Client: One arginine stands out on this target, a helix-turn-helix protein from Pseudomonadota. It sits in a loop and carries the only positive charge in a patch that also holds five acids. The binder is an antibody Fv, with chains marked H: and L:, and I number residues sequentially along each chain.
Target sequence: MISAAQCRAARALIEWSREQLSEASGIDVDVIRDFEYRTRQPGDPVRQQLQEALEQAGAVFLAENGAGEGVRLKFNRRAVQAIRRWETEGGTAGEDDV
Starting antibody: VH: QVQLQESGPGLVKPSETLSLTCTVSGGPMLGPGNGLGWIRQPPGKGLEWIGSIYYGGTTYYNPSLKSRVTISVDTSKNQFSLKMNSMTAADTAVYYCARVRIINSDYNGEYKYIYVRYWGQGTLVTVSS VL: QSALTQPPSVSGAPGQRVAISCTGSSAYIGPDNSVHWYQQLPRTAPKLLIYGRDKRASGVPDRFSGSQSGTSASLVITGLQPEDEADYFCQSHERDTHIVVFGTGTKVTVL

The two are predicted to dock like this:
Amino acid sequence: MISAAQCRAARALIEWSREQLSEASGIDVDVIRDFEYRTRQPGDPVRQQLQEALEQAGAVFLAENGAGEGVRLKFNRRAVQAIRRWETEGGTAGEDDV
Amino acid sequence: QVQLQESGPGLVKPSETLSLTCTVSGGPMLGPGNGLGWIRQPPGKGLEWIGSIYYGGTTYYNPSLKSRVTISVDTSKNQFSLKMNSMTAADTAVYYCARVRIINSDYNGEYKYIYVRYWGQGTLVTVSS
Amino acid sequence: QSALTQPPSVSGAPGQRVAISCTGSSAYIGPDNSVHWYQQLPRTAPKLLIYGRDKRASGVPDRFSGSQSGTSASLVITGLQPEDEADYFCQSHERDTHIVVFGTGTKVTVL
């Protein structure tokens, strides 16, 4: 199950705001913020939805196995930007100014 | 940005079936955290939710209309539809298609809130002989 | 009888503050239910104004604000302008179901 650090890192790699993750995952942006700031940890169902949305966007989560936990892109940056652009044009709520 | 456009007849005879279609453009039809719905507004009156279909195909209807309403999706055409049987004069209204959000509002995934993110322009349907 | 009740009308002069209440039972408004608000200008479709009790939709001026406490919610318009003359609807869903309910609607008149 993803950690707060992995969630922030994945969002950074795929270039999503919390609002875009909320749009893609169906999780309230306030819950995402509290998770990432470690103010309050959501349960397994919520973390699974966040993980699935990030994986569908191209994140690959690396289990701790002597190298520490991590995240990488499944696709090159060009493919990730194409996915991001499509979701933004499809009415992603709360996209911040770029 | 997602856009929604209703199409269908503006006039329906009593006892006949209303069939409306909504075309969705500018984004995906369905995805996690969203759905598609129909809402109506009789002239000069308030809003009444008819029903919604969510990602995964689960459909919910207003209990007062449930027996005569069907909502369906055609993802290959980026369209979804409303069928409402046994129309009467009381069903005269502006019909809106809608993009609906369903959001987990708690930390355990037990509570949700549901709101309309985008509205179509609406189409007046008059039920008259 | 209505799941969500609003005053039929409120009015204010330009620059004034108006508030619109939305009241219901704990089945519709409570800690686990958020109220949302829509603006409907004459002869147009409704438009999302406030979601999740207090979040403004994109492009909505900050003179619009929402709040929720107990079994009540409120939409506040400060610095009232002539273009704010419209119908306003609150909306939630029935607790533990997916049944969507709208408030009775409030006409805002700018004097």
């Amino acid at each position: 199950m993803i950690s707060a650090a992995q969630c922030r890192a994945a969002r950074a790699l795929i270039e999503w705001s919390r609002e875009q993750l909320s749009e893609a995952s169906g999780i309230d942006v306030d819950v995402i913020r509290d998770f990432e700031y470690r103010t309050r940890q959501p349960g397994d169902p919520v973390r699974q939805q966040l993980q699935e949305a990030l994986e569908q966007a191209g994140a690959v989560f690396l289990a701790e196995n002597g190298a520490g936990e991590g995240v990488r892109l499944k696709f090159n940056r060009r493919a990730v930007q194409a996915i991001r652009r499509w979701e933004t044009e499809g009415g992603t709520a709360g996209e911040d100014d770029v | 940005q997602v856009q929604l456009q209703e199409s269908g007849p503006g006039l329906v005879k009593p006892s006949e079936t209303l069939s409306l279609t909504c075309t969705v453009s500018g984004g995906p039809m369905l995805g996690p955290g969203n759905g598609l719905g129909w809402i109506r507004q009789p002239p000069g009156k308030g809003l009444e939710w008819i029903g919604s279909i969510y990602y995964g195909g689960t459909t919910y209807y207003n209990p007062s209309l449930k027996s005569r309403v069907t909502i369906s999706v055609d993802t290959s055409k980026n369209q979804f539809s409303l069928k409402m049987n046994s129309m009467t004069a009381a069903d005269t209204a502006v019909y809106y298609c809608a993009r609906v959000r369903i959001i987990n509002s708690d930390y355990n995934g037990e509570y949700k809130y549901i709101y309309v993110r985008y509205w179509g322009q609406g189409t007046l349907v008059t039920v008259s002989s | 009888q209505s799941a969500l009740t609003q005053p039929p009308s409120v009015s204010g002069a330009p620059g004034q503050r108006v508030a619109i209440s939305c009241t219901g039972s704990s089945a519709y408004i409570g800690p686990d239910n958020s109220v949302h608000w829509y603006q409907q200008l004459p002869r147009t479709a409704p438009k999302l104004l406030i979601y999740g009790r207090d979040k403004r939709a994109s492009g909505v001026p900050d003179r619009f604000s929402g709040s929720q406490s107990g079994t009540s919610a409120s939409l506040v318009i400060t610095g009232l302008q002539p273009e704010d003359e419209a119908d306003y609807f609150c909306q939630s869903h029935e607790r533990d179901t997916h049944i969507v309910v709208f408030g009775t609607g409030t006409k805002v008149t700018v004097l």

Consultant: That arginine is Arg40. Around it lie the loop residues Pro42 and Gly43, the acids Glu23, Asp28, Asp30, Asp34 and Glu52, and a few nonpolar side chains such as Ile27 and Val31. Everything said here about structures and effects is a computed prediction, plausible but not tested by experiment. The starting antibody is the first template, and the model cannot place it on the target reliably, so its own contacts are unknown.

Client: Begin with H:R117S, then. What does H:Arg117 do beforehand?

Consultant: It sits in CDR-H3, a long, positively charged side chain with no dependable contact to report. The substitution swaps it for a small, neutral one. The variant is neither a better nor a poorer predicted binder, so the template stays. H:Ser117 makes no lasting contact with the target. With no trustworthy starting pose, the contacts cannot say why the change is neutral.

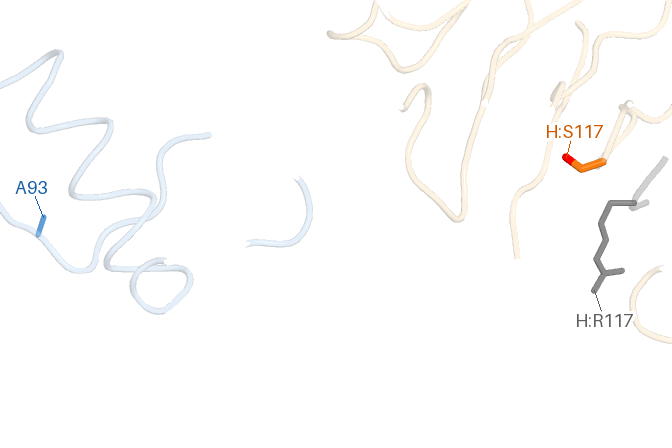
Close-up of H:R117S, with the old side chain in gray, the new one in orange and the target's Ala93 in blue. Here and below, any dashes link polar atoms that lie close in one sampled model; some don't hold up in repeat predictions, and the text doesn't count them.

Client: Next is a pair, H:P32V in CDR-H1 with H:N104S in CDR-H3.

Consultant: Neither H:Pro32 nor H:Asn104 has a known partner at this stage. The first substitution trades a rigid ring for a branched nonpolar side chain, and the second shortens a polar one. Together they underperform the template in silico, and it is kept. The variant has no reliable pose either, so the result cannot be traced to a contact or divided between the two.

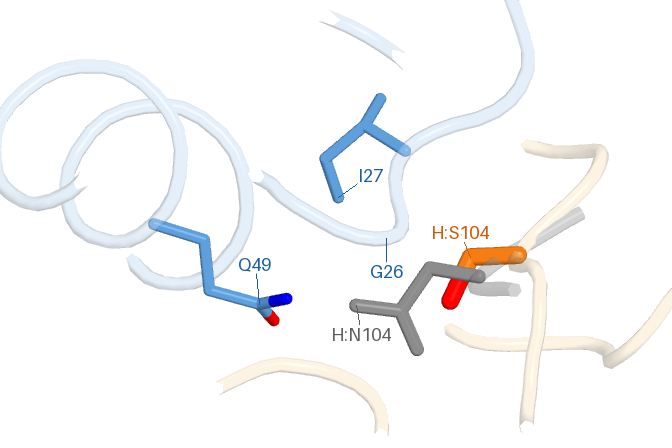
Close-up of H:N104S, with the target's Gly26, Ile27 and Gln49.

Client: Two glycines now, H:G31S in CDR-H1 and H:G56R in CDR-H2. What changes?

Consultant: Glycine has no side chain, so both positions begin with little to offer, and their contacts are again unknown. This variant outperforms the template in silico and becomes the new one. It also comes with a definite pose. H:Ser31 hydrogen-bonds to the backbone of the target's Ala24 and rests against that residue, while H:Arg56 forms a salt bridge with Glu52. A positive charge facing an acid probably helps, but the pair was changed together, so neither substitution can claim the gain.

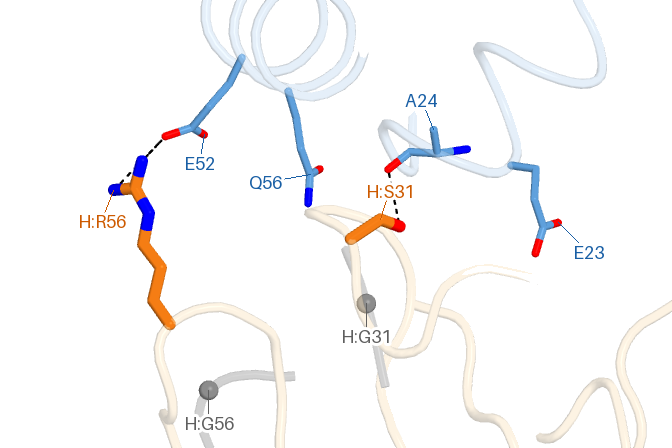
Close-up of H:G31S and H:G56R, with the target's Glu23, Ala24, Glu52 and Gln56.

Client: What about H:P32E together with H:Y107F?

Consultant: In the template, H:Pro32 lies against Ser25 and Ala53. H:Tyr107, in CDR-H3, reaches your arginine: it packs against Val31, Asp34, Arg40 and Pro42, hydrogen-bonds to Asp34, and pairs backbone to backbone with Gly43. The double variant is a far poorer predicted binder, and the template stands. Its pose is no longer dependable, so there are no new contacts to describe. Phenylalanine lacks the hydroxyl of tyrosine and cannot keep the side-chain bond to Asp34, which may contribute, but the new charge at position 32 could matter as much.

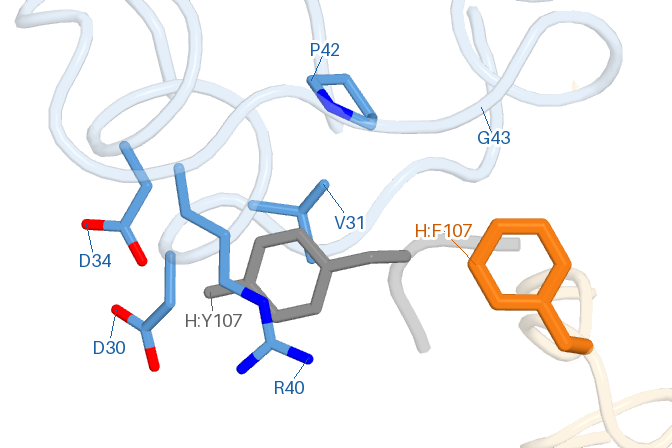
Close-up of H:Y107F laid onto the earlier design's pose, with the target's Asp30, Val31, Asp34, Arg40, Pro42 and Gly43.

Client: And H:Y55W, one aromatic for another in CDR-H2?

Consultant: H:Tyr55 sits at the rim and only grazes Glu52. The variant underperforms in silico, so the template is unchanged. The model loses its reliable pose with H:Trp55. So slight an old contact does not account for the drop, and the reason stays open.

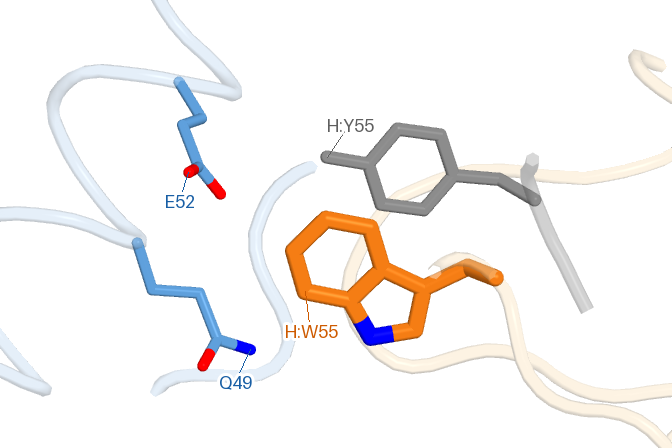
Close-up of H:Y55W, with the target's Gln49 and Glu52.

Client: H:N108S shortens a polar side chain in CDR-H3. What does the asparagine touch?

Consultant: It brushes Gly43, Pro45 and Val46 without a firm hold on any of them. As a predicted binder the variant is on a par with the template, which therefore remains. H:Ser108 still grazes Pro45 and Val46. Nearby, H:Arg101 moves its hydrogen bond from the backbone of Ser22 to that of Glu23. The likely reading is that a side chain with so little contact has little to lose.

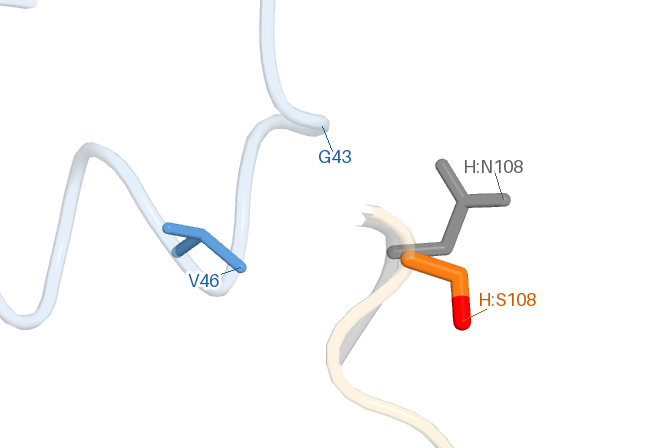
Close-up of H:N108S, with the target's Gly43 and Val46.

Client: Now H:N104I with a light-chain change, L:D96S.

Consultant: H:Asn104 is well placed in the template. Its backbone pairs with the backbones of Gly26 and Asp28, and its side chain packs on Ile27 and hydrogen-bonds to Gln49. L:Asp96, in CDR-L3, has no lasting target contact. The double variant ranks level with the template, which is retained. H:Ile104 keeps the backbone pairing and the packing on Ile27 but gives up the bond to Gln49. H:Pro32 now packs on Gln49, H:Ser31 loses its contacts with Ala24, and the backbone bond of H:Gly33 passes from Ala24 to Ser25. L:Ser96 stays out of contact. Gains and losses may simply offset each other.

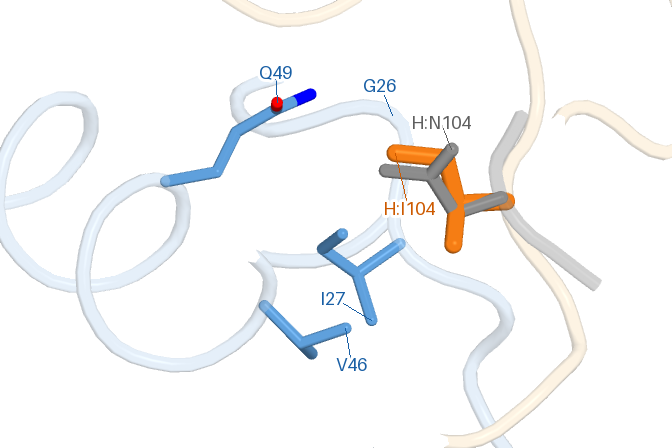
Close-up of H:N104I, with the target's Gly26, Ile27, Val46 and Gln49.

Client: Position 104 again, as H:N104R, alongside H:G33Q?

Consultant: H:Asn104 has the contacts just described, and H:Gly33, in CDR-H1, bonds backbone to backbone with Ala24. This variant is a far poorer predicted binder, so the template holds its place. No dependable pose survives. Both replacements are larger than what they replace, and one adds a charge beside Ile27, so a poor fit is a fair inference, though the two effects cannot be separated.

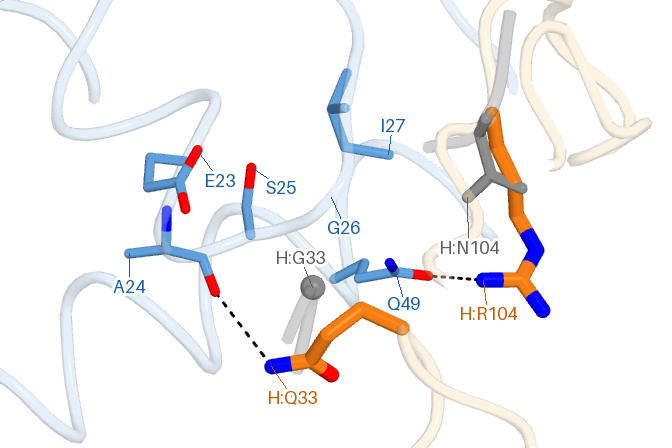
Close-up of H:N104R and H:G33Q, with the target's Glu23, Ala24, Ser25, Gly26, Ile27 and Gln49.

Client: Consider H:R101Q, which removes a positive charge from CDR-H3.

Consultant: H:Arg101 forms a salt bridge with Glu23, packs on it, and hydrogen-bonds to the backbone of Ser22. The variant outperforms the template by a wide margin in silico and takes its place. H:Gln101 still packs on Glu23 and bonds to that residue's backbone, and H:Arg117 now packs on Glu23 as well. The bonds from H:Asn34 to the backbone of Glu23 and from H:Asn104 to Gln49 disappear. Glutamine is neutral yet still polar enough to hydrogen-bond here, but the contacts do not explain so large a gain.

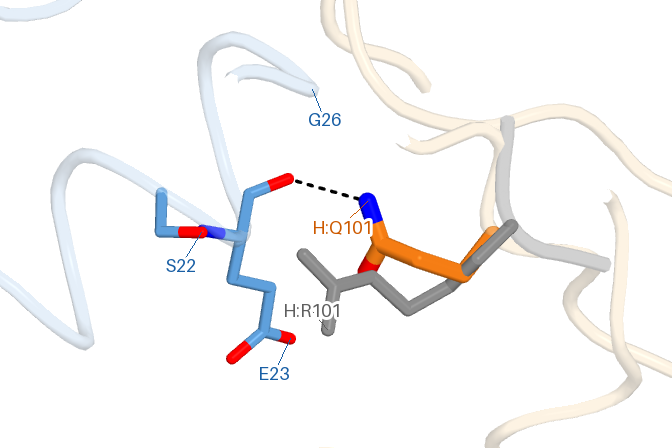
Close-up of H:R101Q, with the target's Ser22, Glu23 and Gly26.

Client: How does H:D106N fare, also in CDR-H3?

Consultant: H:Asp106 lightly touches Val31 and Val46. Losing its charge makes a far poorer predicted binder, and the template carries on. H:Asn106 touches the same two valines just as lightly, while H:Arg117 no longer packs on Glu23. That one lost contact seems too little to explain the size of the fall.

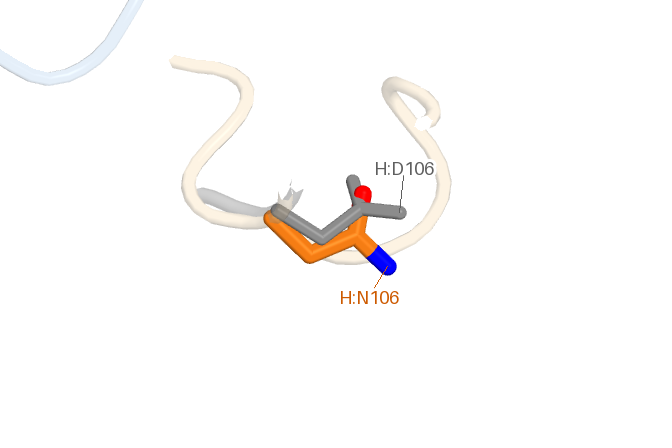
Close-up of H:D106N, with no target residue near enough to be drawn.

Client: H:R56V takes one of the earlier arrivals back out. What is at stake?

Consultant: H:Arg56 holds its salt bridge with Glu52, and valine is nonpolar and uncharged. The variant underperforms heavily in silico, leaving the template as it was. H:Val56 has no steady contact, and H:Arg117 again comes away from Glu23. Since this is the only substitution, it is good evidence that the model values arginine here, probably for its charge opposite Glu52.

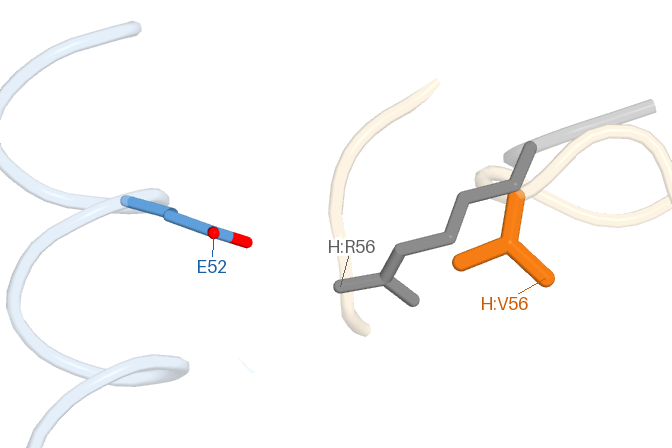
Close-up of H:R56V, with the target's Glu52.

Client: Another arginine, then: H:R99S.

Consultant: H:Arg99, in CDR-H3, just reaches Glu23. The variant is a poorer predicted binder, and the template is kept. H:Ser99 has no lasting contact, although H:Asn104 regains its hydrogen bond to Gln49. Losing a positive charge near an acid is a plausible cause.

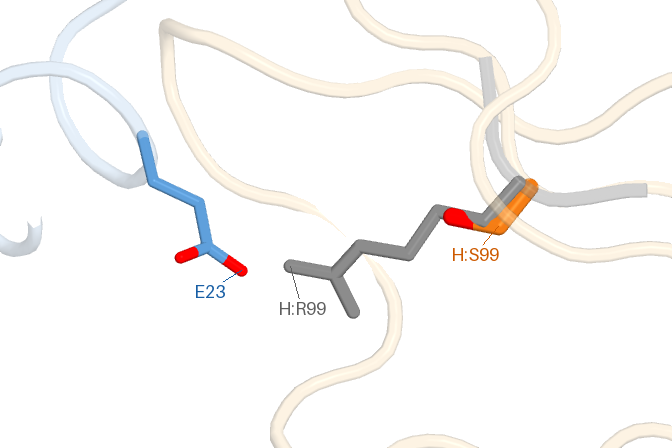
Close-up of H:R99S, with the target's Glu23.

Client: What of H:L30K in CDR-H1 with H:Y113L in CDR-H3?

Consultant: H:Leu30 hydrogen-bonds to Gln56 through its backbone, and H:Tyr113 skims Asp28. The pair is a far poorer predicted binder, so the template persists. H:Lys30 only grazes Gln56, and H:Leu113 touches nothing steadily, though H:Pro32 gains packing on Gln49. The lost backbone bond may be part of the cause, but the two substitutions are not separated.

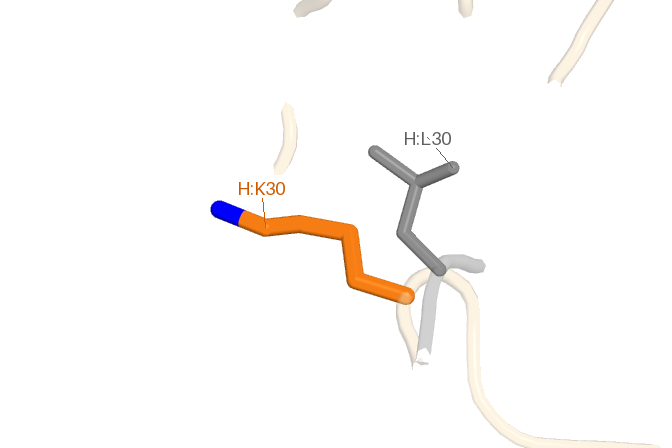
Close-up of H:L30K, with no target residue near enough to be drawn.

Client: And H:Y55F with H:Y107Q?

Consultant: H:Tyr55 now lightly touches Gln56, and H:Tyr107 keeps its full set of contacts around Arg40. The variant underperforms in silico, and the template remains. H:Phe55 touches Gln56 as lightly as before. H:Gln107 still packs on Val31, Arg40 and Pro42 and pairs with the backbone of Gly43, but it loses both packing and hydrogen bond at Asp34. That loss is the likelier cause, though the companion change clouds it.

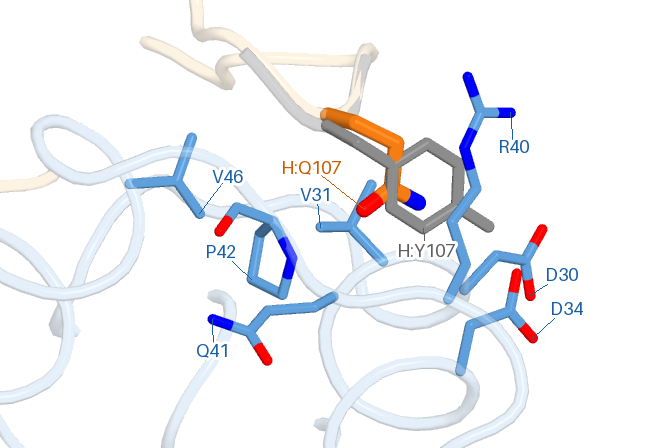
Close-up of H:Y107Q, with the target's Asp30, Val31, Asp34, Arg40, Gln41, Pro42 and Val46.

Client: H:N104I once more, this time alone?

Consultant: In the current template, H:Asn104 pairs with the backbones of Gly26 and Asp28 and packs on Ile27, but has no bond to Gln49. The variant outperforms the template in silico and replaces it. H:Ile104 keeps every one of those contacts, and H:Pro32 adds packing on Gln49. A nonpolar side chain probably suits Ile27 better, and here it gives up no hydrogen bond.

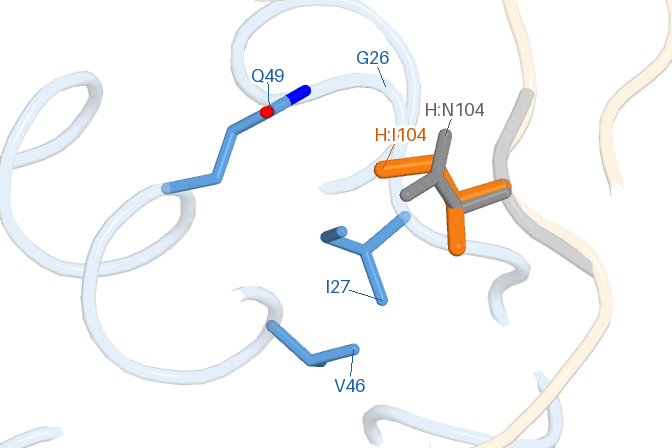
Close-up of H:N104I, with the target's Gly26, Ile27, Val46 and Gln49.

Client: Which design ends up best, and how does it differ from the start?

Consultant: That last variant is the best overall and a far better predicted binder than the starting antibody. It carries H:G31S, H:G56R, H:R101Q and H:N104I, and the model places it with confidence.
Final antibody: VH: QVQLQESGPGLVKPSETLSLTCTVSGGPMLSPGNGLGWIRQPPGKGLEWIGSIYYRGTTYYNPSLKSRVTISVDTSKNQFSLKMNSMTAADTAVYYCARVQIIISDYNGEYKYIYVRYWGQGTLVTVSS VL: QSALTQPPSVSGAPGQRVAISCTGSSAYIGPDNSVHWYQQLPRTAPKLLIYGRDKRASGVPDRFSGSQSGTSASLVITGLQPEDEADYFCQSHERDTHIVVFGTGTKVTVL

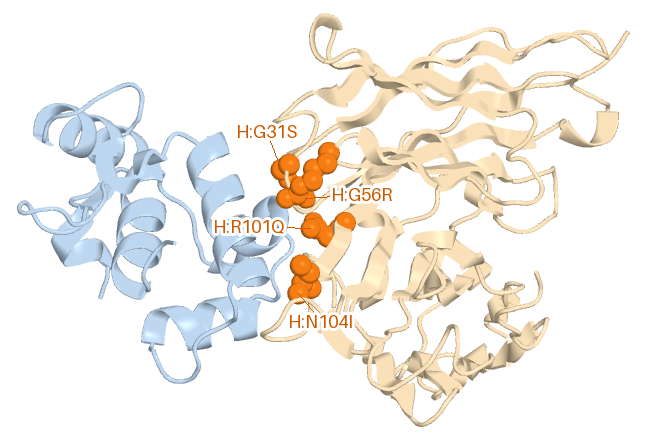
The whole final complex, with the target in pale blue, the binder in pale orange and the side chains that differ from the start as orange spheres.

Client: So what does this target want from a binder?

Consultant: The predictions favor a heavy chain that does nearly all the work. Around Arg40, they favor tyrosine at H:107, packed on Val31, Asp34, Arg40 and Pro42 and bonded to Asp34; both variants lacking it do worse, each with a second change. At Glu52, they favor a positive charge at H:56, the best-isolated lesson here.

Near Glu23, more charge is not always better. Neutral, polar glutamine is strongly preferred at H:101, while arginine is preferred at H:99. H:Arg117 forms a salt bridge with Glu23 in the final model, and H:Tyr118 hydrogen-bonds to it, but the only test of position 117 was neutral and came before there was a reliable pose.

Against Ile27, a nonpolar side chain at H:104 looks best, with H:Ile103 packing beside it on Gly26 and Asp28. In CDR-H1, small residues fit close to the target: serine at H:31, proline at H:32 and glycine at H:33, though each was tested only in a pair. H:Leu30 adds a backbone bond to Gln56.

What to avoid is valine at H:56 and the loss of the acid at H:106, even though contacts do not explain the latter. Be wary, too, of charge at H:32 or H:104 and of bulk at H:33, where the evidence comes from paired changes.